Mutating a minibinder against an exonuclease domain-containing protein

The starting design was a 71-residue minibinder that laid three strands and their neighbouring loops against helices and loops of its target, an exonuclease domain-containing protein from Alicyclobacillaceae. All structures and binding effects described here were computed, not measured.

Target sequence: MRQELADNPADENWAERIWDTRLEDADYFVVDIETSGFSAMNDKVLSLAAGCARGSDLPCVIDQYDIVRHERVDEIPELIWQLTGLSREDIEGGKEWRDVLFRALSLSANRVWIAHHARHEVSFLQRHTRLLWKTQIHPIVVDTAVVAQSLLRLGKVPTLDFVCEWLGIPITNRHCADEDVLMTAAVWKREIELCQSIGLETVGNVIEWSISHAGA

Starting binder sequence: NYNDEFWLRPVSAKIRKDSSGEDLVLYSAETSFGGTLNQFYTLEQFLEEWGVTKEQLESDDLIEILDKKIQ

Modelled complex:
């Protein structure tokens, strides 16, 4: 009989194993950022929140919520202050972005990223990881908006508000990063159940199916 | 600060077919703080981003090639 070493998270097959992991057994990193605009190149990250959970333990608690320090707050549009509820004082007392991003990346290890309209989060975190550490990331990510679009056969990705209303999830304090993480985690829990009901069992199944049915 | 430094070291990259028959590359990298950050690419995206050929991707030397590209 041949003895093999115990499984190791860093082994050469880890990505393939995550792709083939059942939805309830995968580990997730649910993330939301609030920004001064939509350009990863030109706009600022104002806050970041994240929550981690195994699929069977969803939704999640908040494992990280950080407001990001910036010196030049006068360039932030007034609408952004109104939407996020952040104050200039909050931003002035925030944490260094390098430290916030480093912590988020460390929490995300061995986890599938979950976000609503995930291109937004991925583009900002990807660009800044490259700027700060000359390192490119391409996380395995499920976009809850794309999954909802595919399940409902919508022509465009829906807002988090729309998806929460569809799923009967209470909407609280939109555009607060921590509250949006909690709503997104609750959305993903319900979407897992719906995906399973139509025979989608693994992380890879959902990613492949949702992309092909959204017309992306 | 040494404790704040983030890096990725390539561990593996493997081609597989998705359910529609398109090529994906499943890439694993070890992080500076332990654990793995998993990534996927389309084949075309992987070749373009890393500046490698499909022959290099399929070679036994791939990880060494990727490691040199990071440096």

Binder F6 and F33 rested on a hydrophobic patch around target F102 and L105, while binder R16, L24, L26 and F40 gathered around target W19. The binder's third strand made backbone hydrogen bonds to target N110 and I140. Each candidate carried mutations in the binder and was compared with the reference, the best design up to that point.

The first candidate was R16K/G35I. R16 lay against target W19 and formed a salt bridge with D20, while G35 grazed target N110. Under these mutations, the interface was predicted to become much weaker. No reliable pose emerged. Lysine may have matched arginine's contacts poorly, or isoleucine may have needed room that glycine did not.

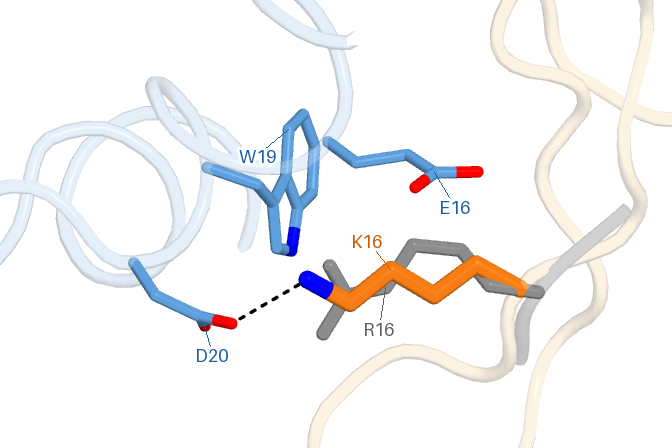
R16K beside target E16, W19 and D20, with the old side chain gray, the new one orange and target residues blue. Throughout, dashed lines are the polar contacts of just the one model drawn; a bond that most other predictions lack is treated as absent in the text.

In L26I/F33D, the original leucine touched target A15, E16 and W19, and the phenylalanine touched target F102, L105 and S106. This form performed far worse than the reference in the prediction, and could not be placed with confidence. Putting a charge on a hydrophobic patch is costly, making aspartate a plausible cause, although isoleucine's different branching may also have mattered.

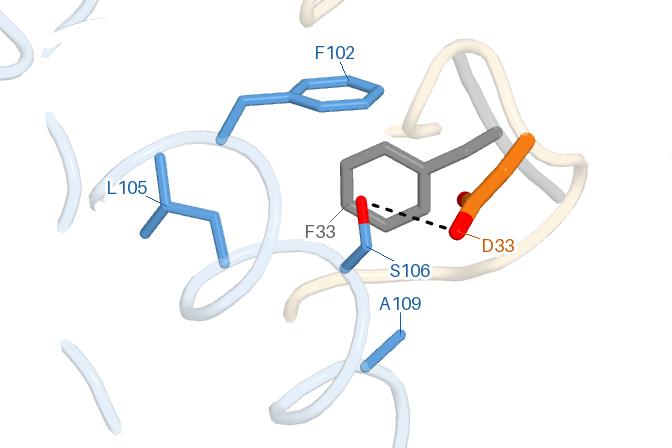
F33D with target F102, L105, S106 and A109.

D18R replaced a first-strand aspartate that rested against target E208. The computed binding call was a large weakening. Arginine scarcely reached E208, and two hydrogen bonds disappeared, from the binder's S19 backbone to E208 and from binder E49 to target H138. Opposite charges did not guarantee a salt bridge, and the longer side chain may have unsettled the fit.

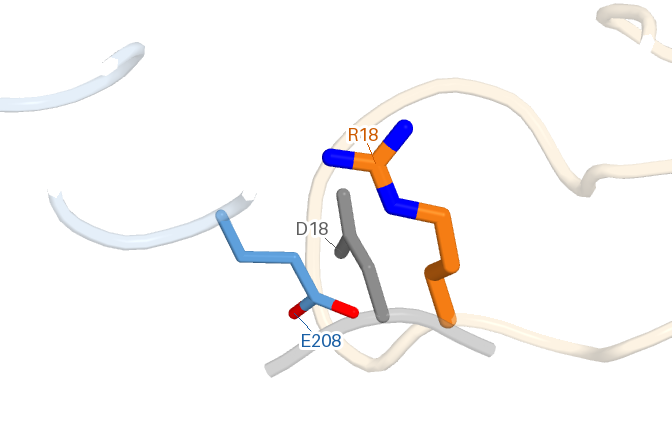
D18R beside target E208.

F6S changed a loop residue whose ring lay among target F102, L105, T129, W133, T135 and I137. The model indicated that it greatly weakened the interface. There was no dependable pose to inspect, but small, polar serine probably left this broad, mostly nonpolar surface uncovered.

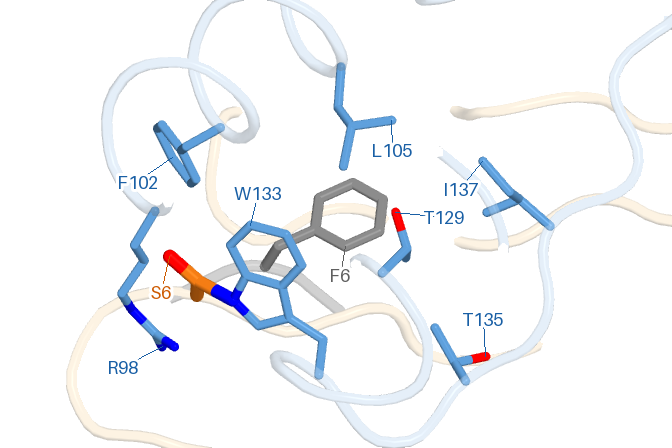
F6S amid target residues including F102, L105, W133 and I137.

D4L/L8T altered a loop aspartate near the like charge of target D99 and a first-strand leucine touching target T135. With this pair, the interface was expected to become much weaker. The binder's placement was uncertain. Any relief of charge repulsion may have been outweighed by poorer packing at position 8 or an altered loop shape.

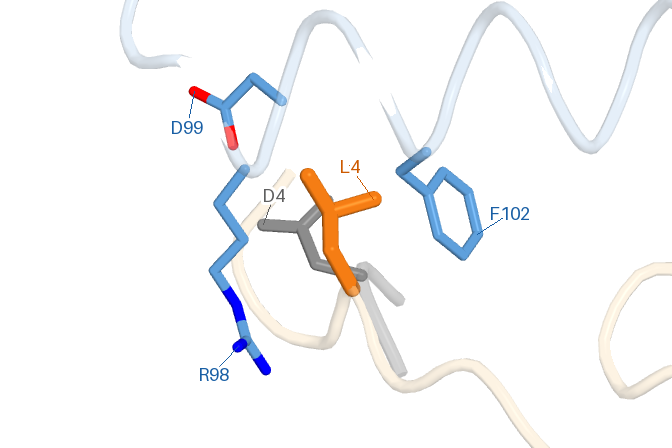
D4L near target R98, D99 and F102.

K14Q/D18K changed two first-strand residues: K14 hydrogen-bonded to target N13, and D18 leaned on target E208. This form was predicted to perform better than the reference, and took its place. Q14 only brushed target E16, K18 only brushed E208, and binder S19 lost its backbone hydrogen bond to E208. These sparser contacts did not explain the gain, and neither mutation could be credited alone.

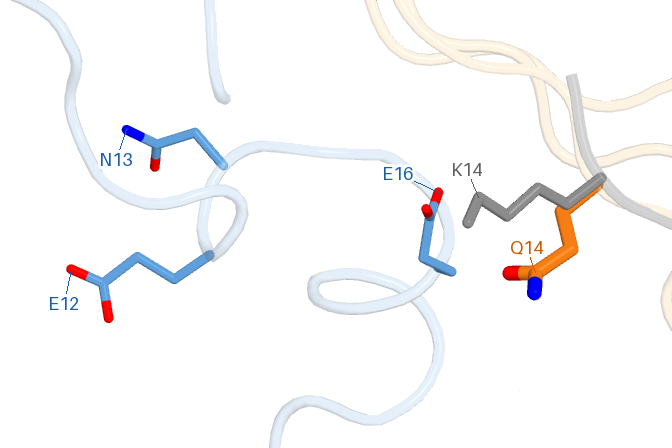
K14Q with target E12, N13 and E16.

Next came D4G/R16K. In the new reference, D4 lightly touched target F102 and W133, while R16 still met target W19 and D20. Predicted binding fell far below the reference, with no trustworthy pose. Both candidates containing R16K had now fared badly, suggesting that arginine's flat, charged tip suited an aromatic ring beside an acid, though each included a second mutation.

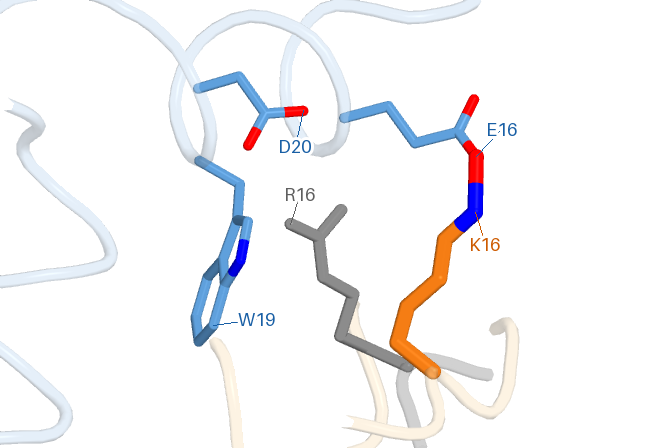
R16K near target E16, W19 and D20.

In R9I/G35Y, first-strand R9 had no lasting target contact, and third-strand G35 skimmed target A109 and N110. Modelling indicated a greatly weakened interface and gave no convincing pose. A bulky residue at position 35 was again a suspect, although losing R9 could have affected the binder's own structure.

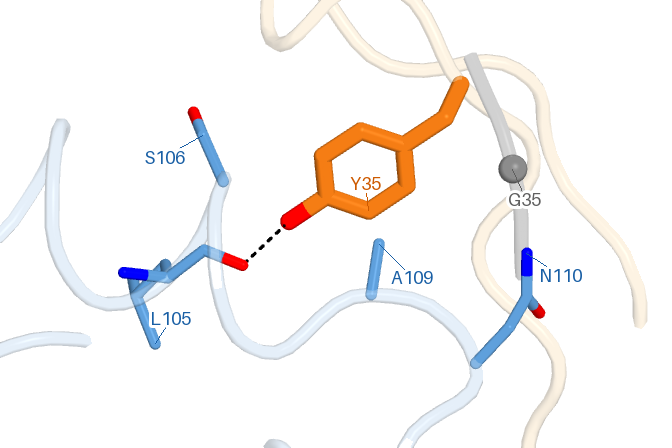
G35Y with target L105, S106, A109 and N110.

D4K/I63V changed the aspartate at the edge of target F102 and W133, along with a third-helix isoleucine that made no regular target contact. Under this pair, the interface was predicted to become weaker. K4 touched F102 and its backbone hydrogen-bonded to target R98 and W133, while V63 remained uninvolved. However, binder E5 lost a salt bridge to R98 and binder Q39 lost its hydrogen bond to target H138, possibly an unfavorable trade.

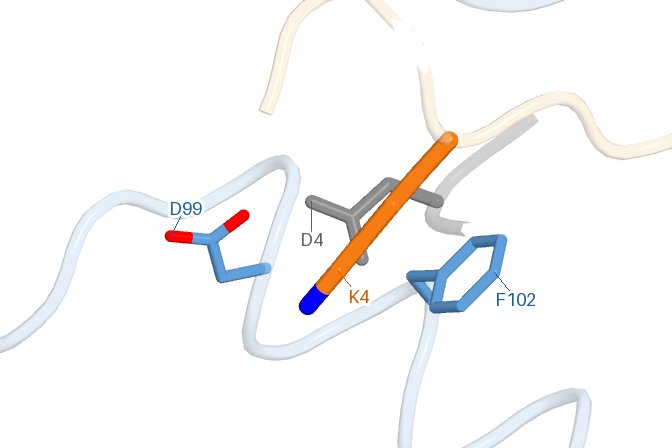
D4K beside target D99 and F102.

F40V shortened a third-strand residue that lay against target W19 and I140 and shared a backbone hydrogen bond with target H138. The valine form outperformed the reference in the prediction and was carried forward. It kept all those contacts, although binder Q39 slipped off target I137. Valine favors strands and may have supported the backbone pairing with less bulk, but the contacts alone did not show why it helped.

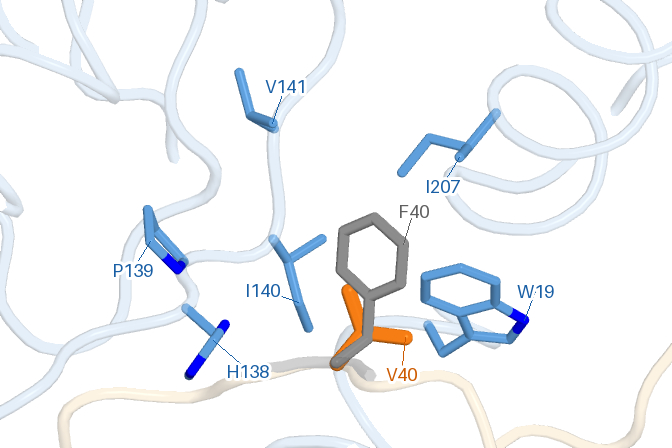
F40V among target residues including W19, H138 and I140.

S28Q/Q39N changed two polar strand residues. S28 hydrogen-bonded to target N13 and the backbone of W14 and A15, and Q39 to the backbone of target H138. The computed call was much weaker binding. N39 preserved the H138 contacts, whereas Q28 pressed against N13 and W14 and kept only the W14 hydrogen bond. Short serine probably fitted closer to the target backbone, though its effect was not isolated.

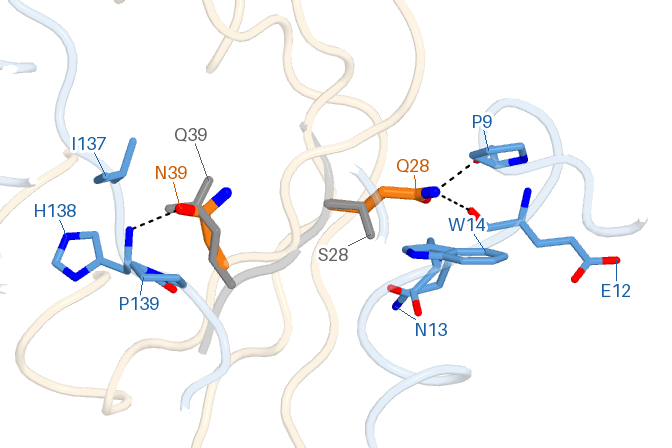
S28Q and Q39N with target residues including N13, W14 and H138.

In Q14K/Y27A, both original residues were peripheral, Q14 grazing target N13 and E16, and Y27 grazing target A15. The model left interface strength about the same, so the reference stayed. K14 formed a salt bridge with E16 and A27 remained marginal, while binder D4 and E5 lost packing against target W133. The gains and losses may have cancelled.

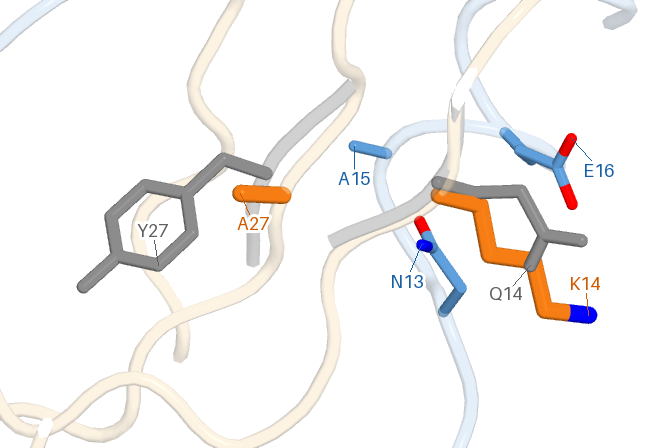
Q14K and Y27A beside target N13, A15 and E16.

F6L/N38G changed the ring on the target's F102 patch and a third-strand asparagine that touched target W14, A15 and I18 and hydrogen-bonded to A15 and I140. The interface was predicted to become neither stronger nor weaker, and the pair was not kept. L6 retained target F102, L105, W133 and T135, suggesting that leucine could do much of the ring's work. G38 made only faint contacts, with no evident net cost in this pairing.

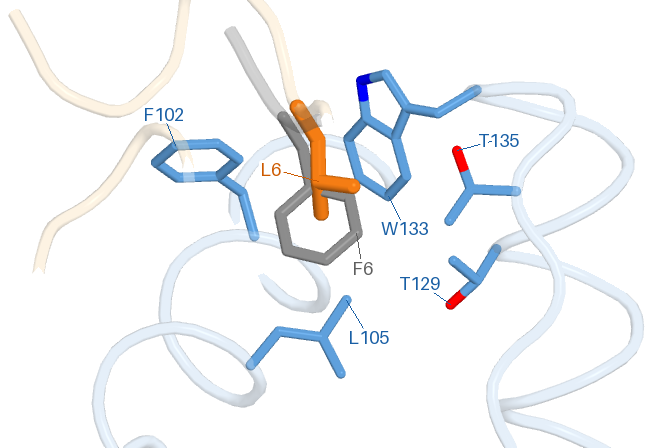
F6L among target F102, L105, T129, W133 and T135.

G35I on its own replaced the glycine that skimmed target N110. This form performed far worse than the reference in the model. Isoleucine reached target F102, L105 and S106, but the binder shifted and its E5 lost the salt bridge to target R98. The added side chain probably crowded the surface used by binder F33, which could also account for the earlier results with bulk at position 35.

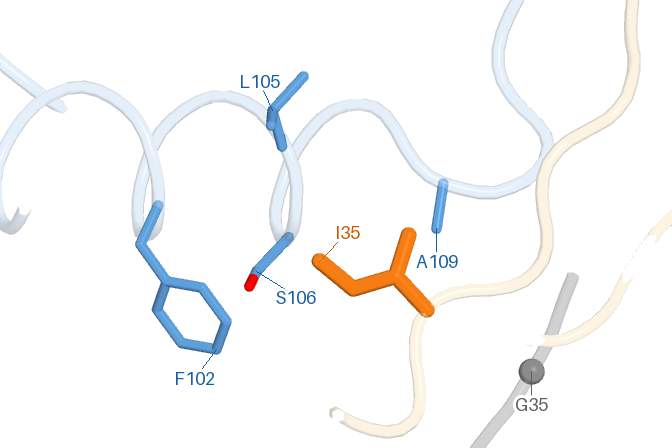
G35I near target F102, L105, S106 and A109, with the old binder laid onto the new pose.

F6Y/Y41R added a hydroxyl to the ring on the target's F102 patch and replaced a third-strand tyrosine resting on target H138. Computed binding was sharply reduced. Y6 kept the ring's contacts and R41 added a hydrogen bond to H138, yet binder E5 lost its hold on target R98 and F102. A poorly accommodated hydroxyl or the loss of aromatic packing at position 41 could have been responsible.

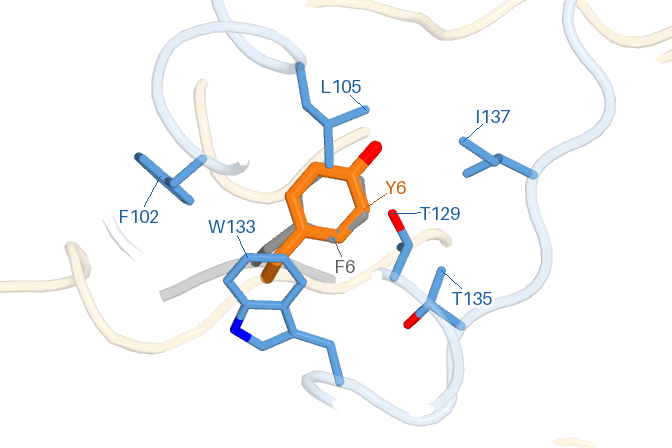
F6Y with target residues including F102, L105, T129 and W133.

Y27L changed a second-strand tyrosine in glancing contact with target A15. According to the model, it left binding essentially intact, and the reference was retained. Leucine was equally peripheral, and contacts elsewhere were both gained and lost. Together with the alanine candidate, this suggested that the interface asked little of position 27.

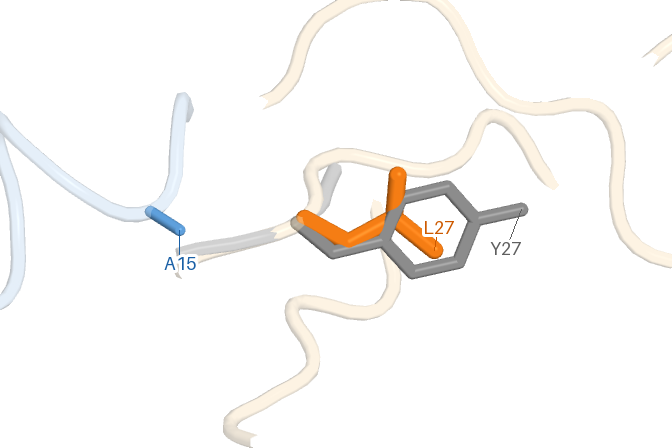
Y27L beside target A15.

K18D/T36I restored the starting aspartate and altered the third strand. In this reference, K18 formed a salt bridge with target E208, while T36 touched target W14 and hydrogen-bonded to N110. Under these mutations, the interface was predicted to become stronger, and the candidate became the reference. I36 gave up the side-chain bond to N110 but kept the backbone bonds and W14 contact. D18 lay against E208, and binder S19 regained its backbone bond there. That bond, a more hydrophobic partner for W14, or both may have helped.

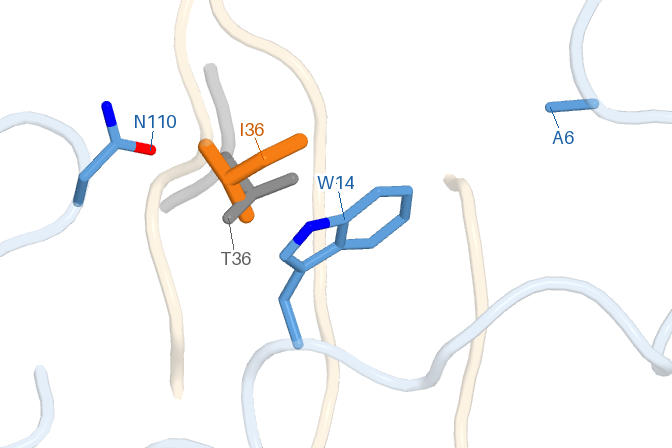
T36I with target A6, W14 and N110.

In A13R/N38L, first-strand A13 hardly met target N13, while N38 touched target W14 and A15 and hydrogen-bonded to the backbone of A15 and I140. This form was predicted to perform far worse than the reference. R13 found no stable partner, and L38 added packing against target I18 and I140 but lost the A15 bond. Since glycine had been tolerated without that bond, leucine's shape or the new arginine seemed a likelier cause.

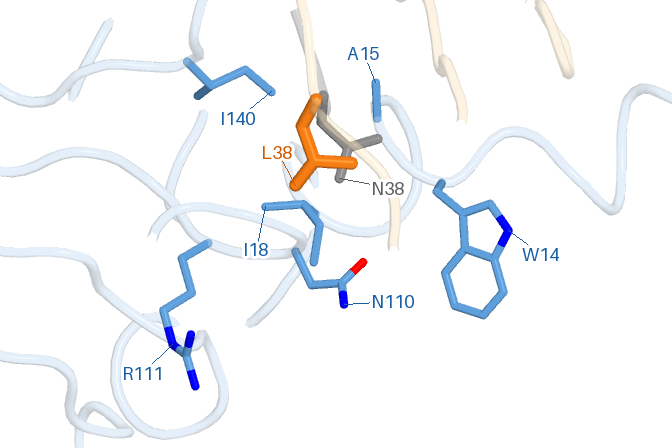
N38L among target residues including W14, A15, I18 and I140.

The best design overall was the reference established by K18D/T36I. It differed from the start by K14Q/T36I/V40 in place of F40, had a confidently modelled interface, and was predicted to bind far better than the starting design.

Final binder sequence: NYNDEFWLRPVSAQIRKDSSGEDLVLYSAETSFGGILNQVYTLEQFLEEWGVTKEQLESDDLIEILDKKIQ

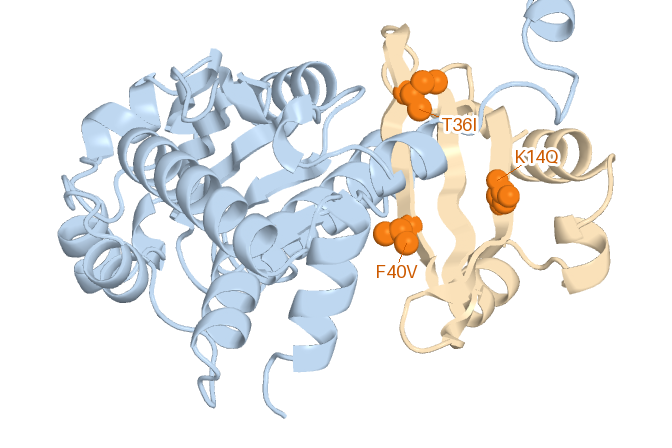
The final complex, with the target pale blue, the binder pale orange and side chains that differ from the start as orange spheres.

Against this target, the predictions favored large hydrophobic side chains on the F102 and L105 patch: phenylalanine, or possibly leucine, at binder position 6, and phenylalanine at 33, with binder E5 pairing with target R98 nearby. Around target W19, they favored binder leucines at 24 and 26, valine at 40, and an arginine at 16 that also reached target E16 and D20. The binder's third strand carried backbone bonds to target N110, H138 and I140 through I36, V40 and N38, supported by a small hydrogen-bonding serine at 28 and a tyrosine at 41. Positions 14 and 27 appeared more permissive.

The clearest things to avoid were bulk at binder position 35, a small polar residue at 6 and arginine at 18. Paired mutations also cast doubt on a charge at 33, lysine at 16 and a longer side chain at 28. Overall, the predictions favored hydrophobic coverage and close backbone pairing over simply adding contacts or opposite charges.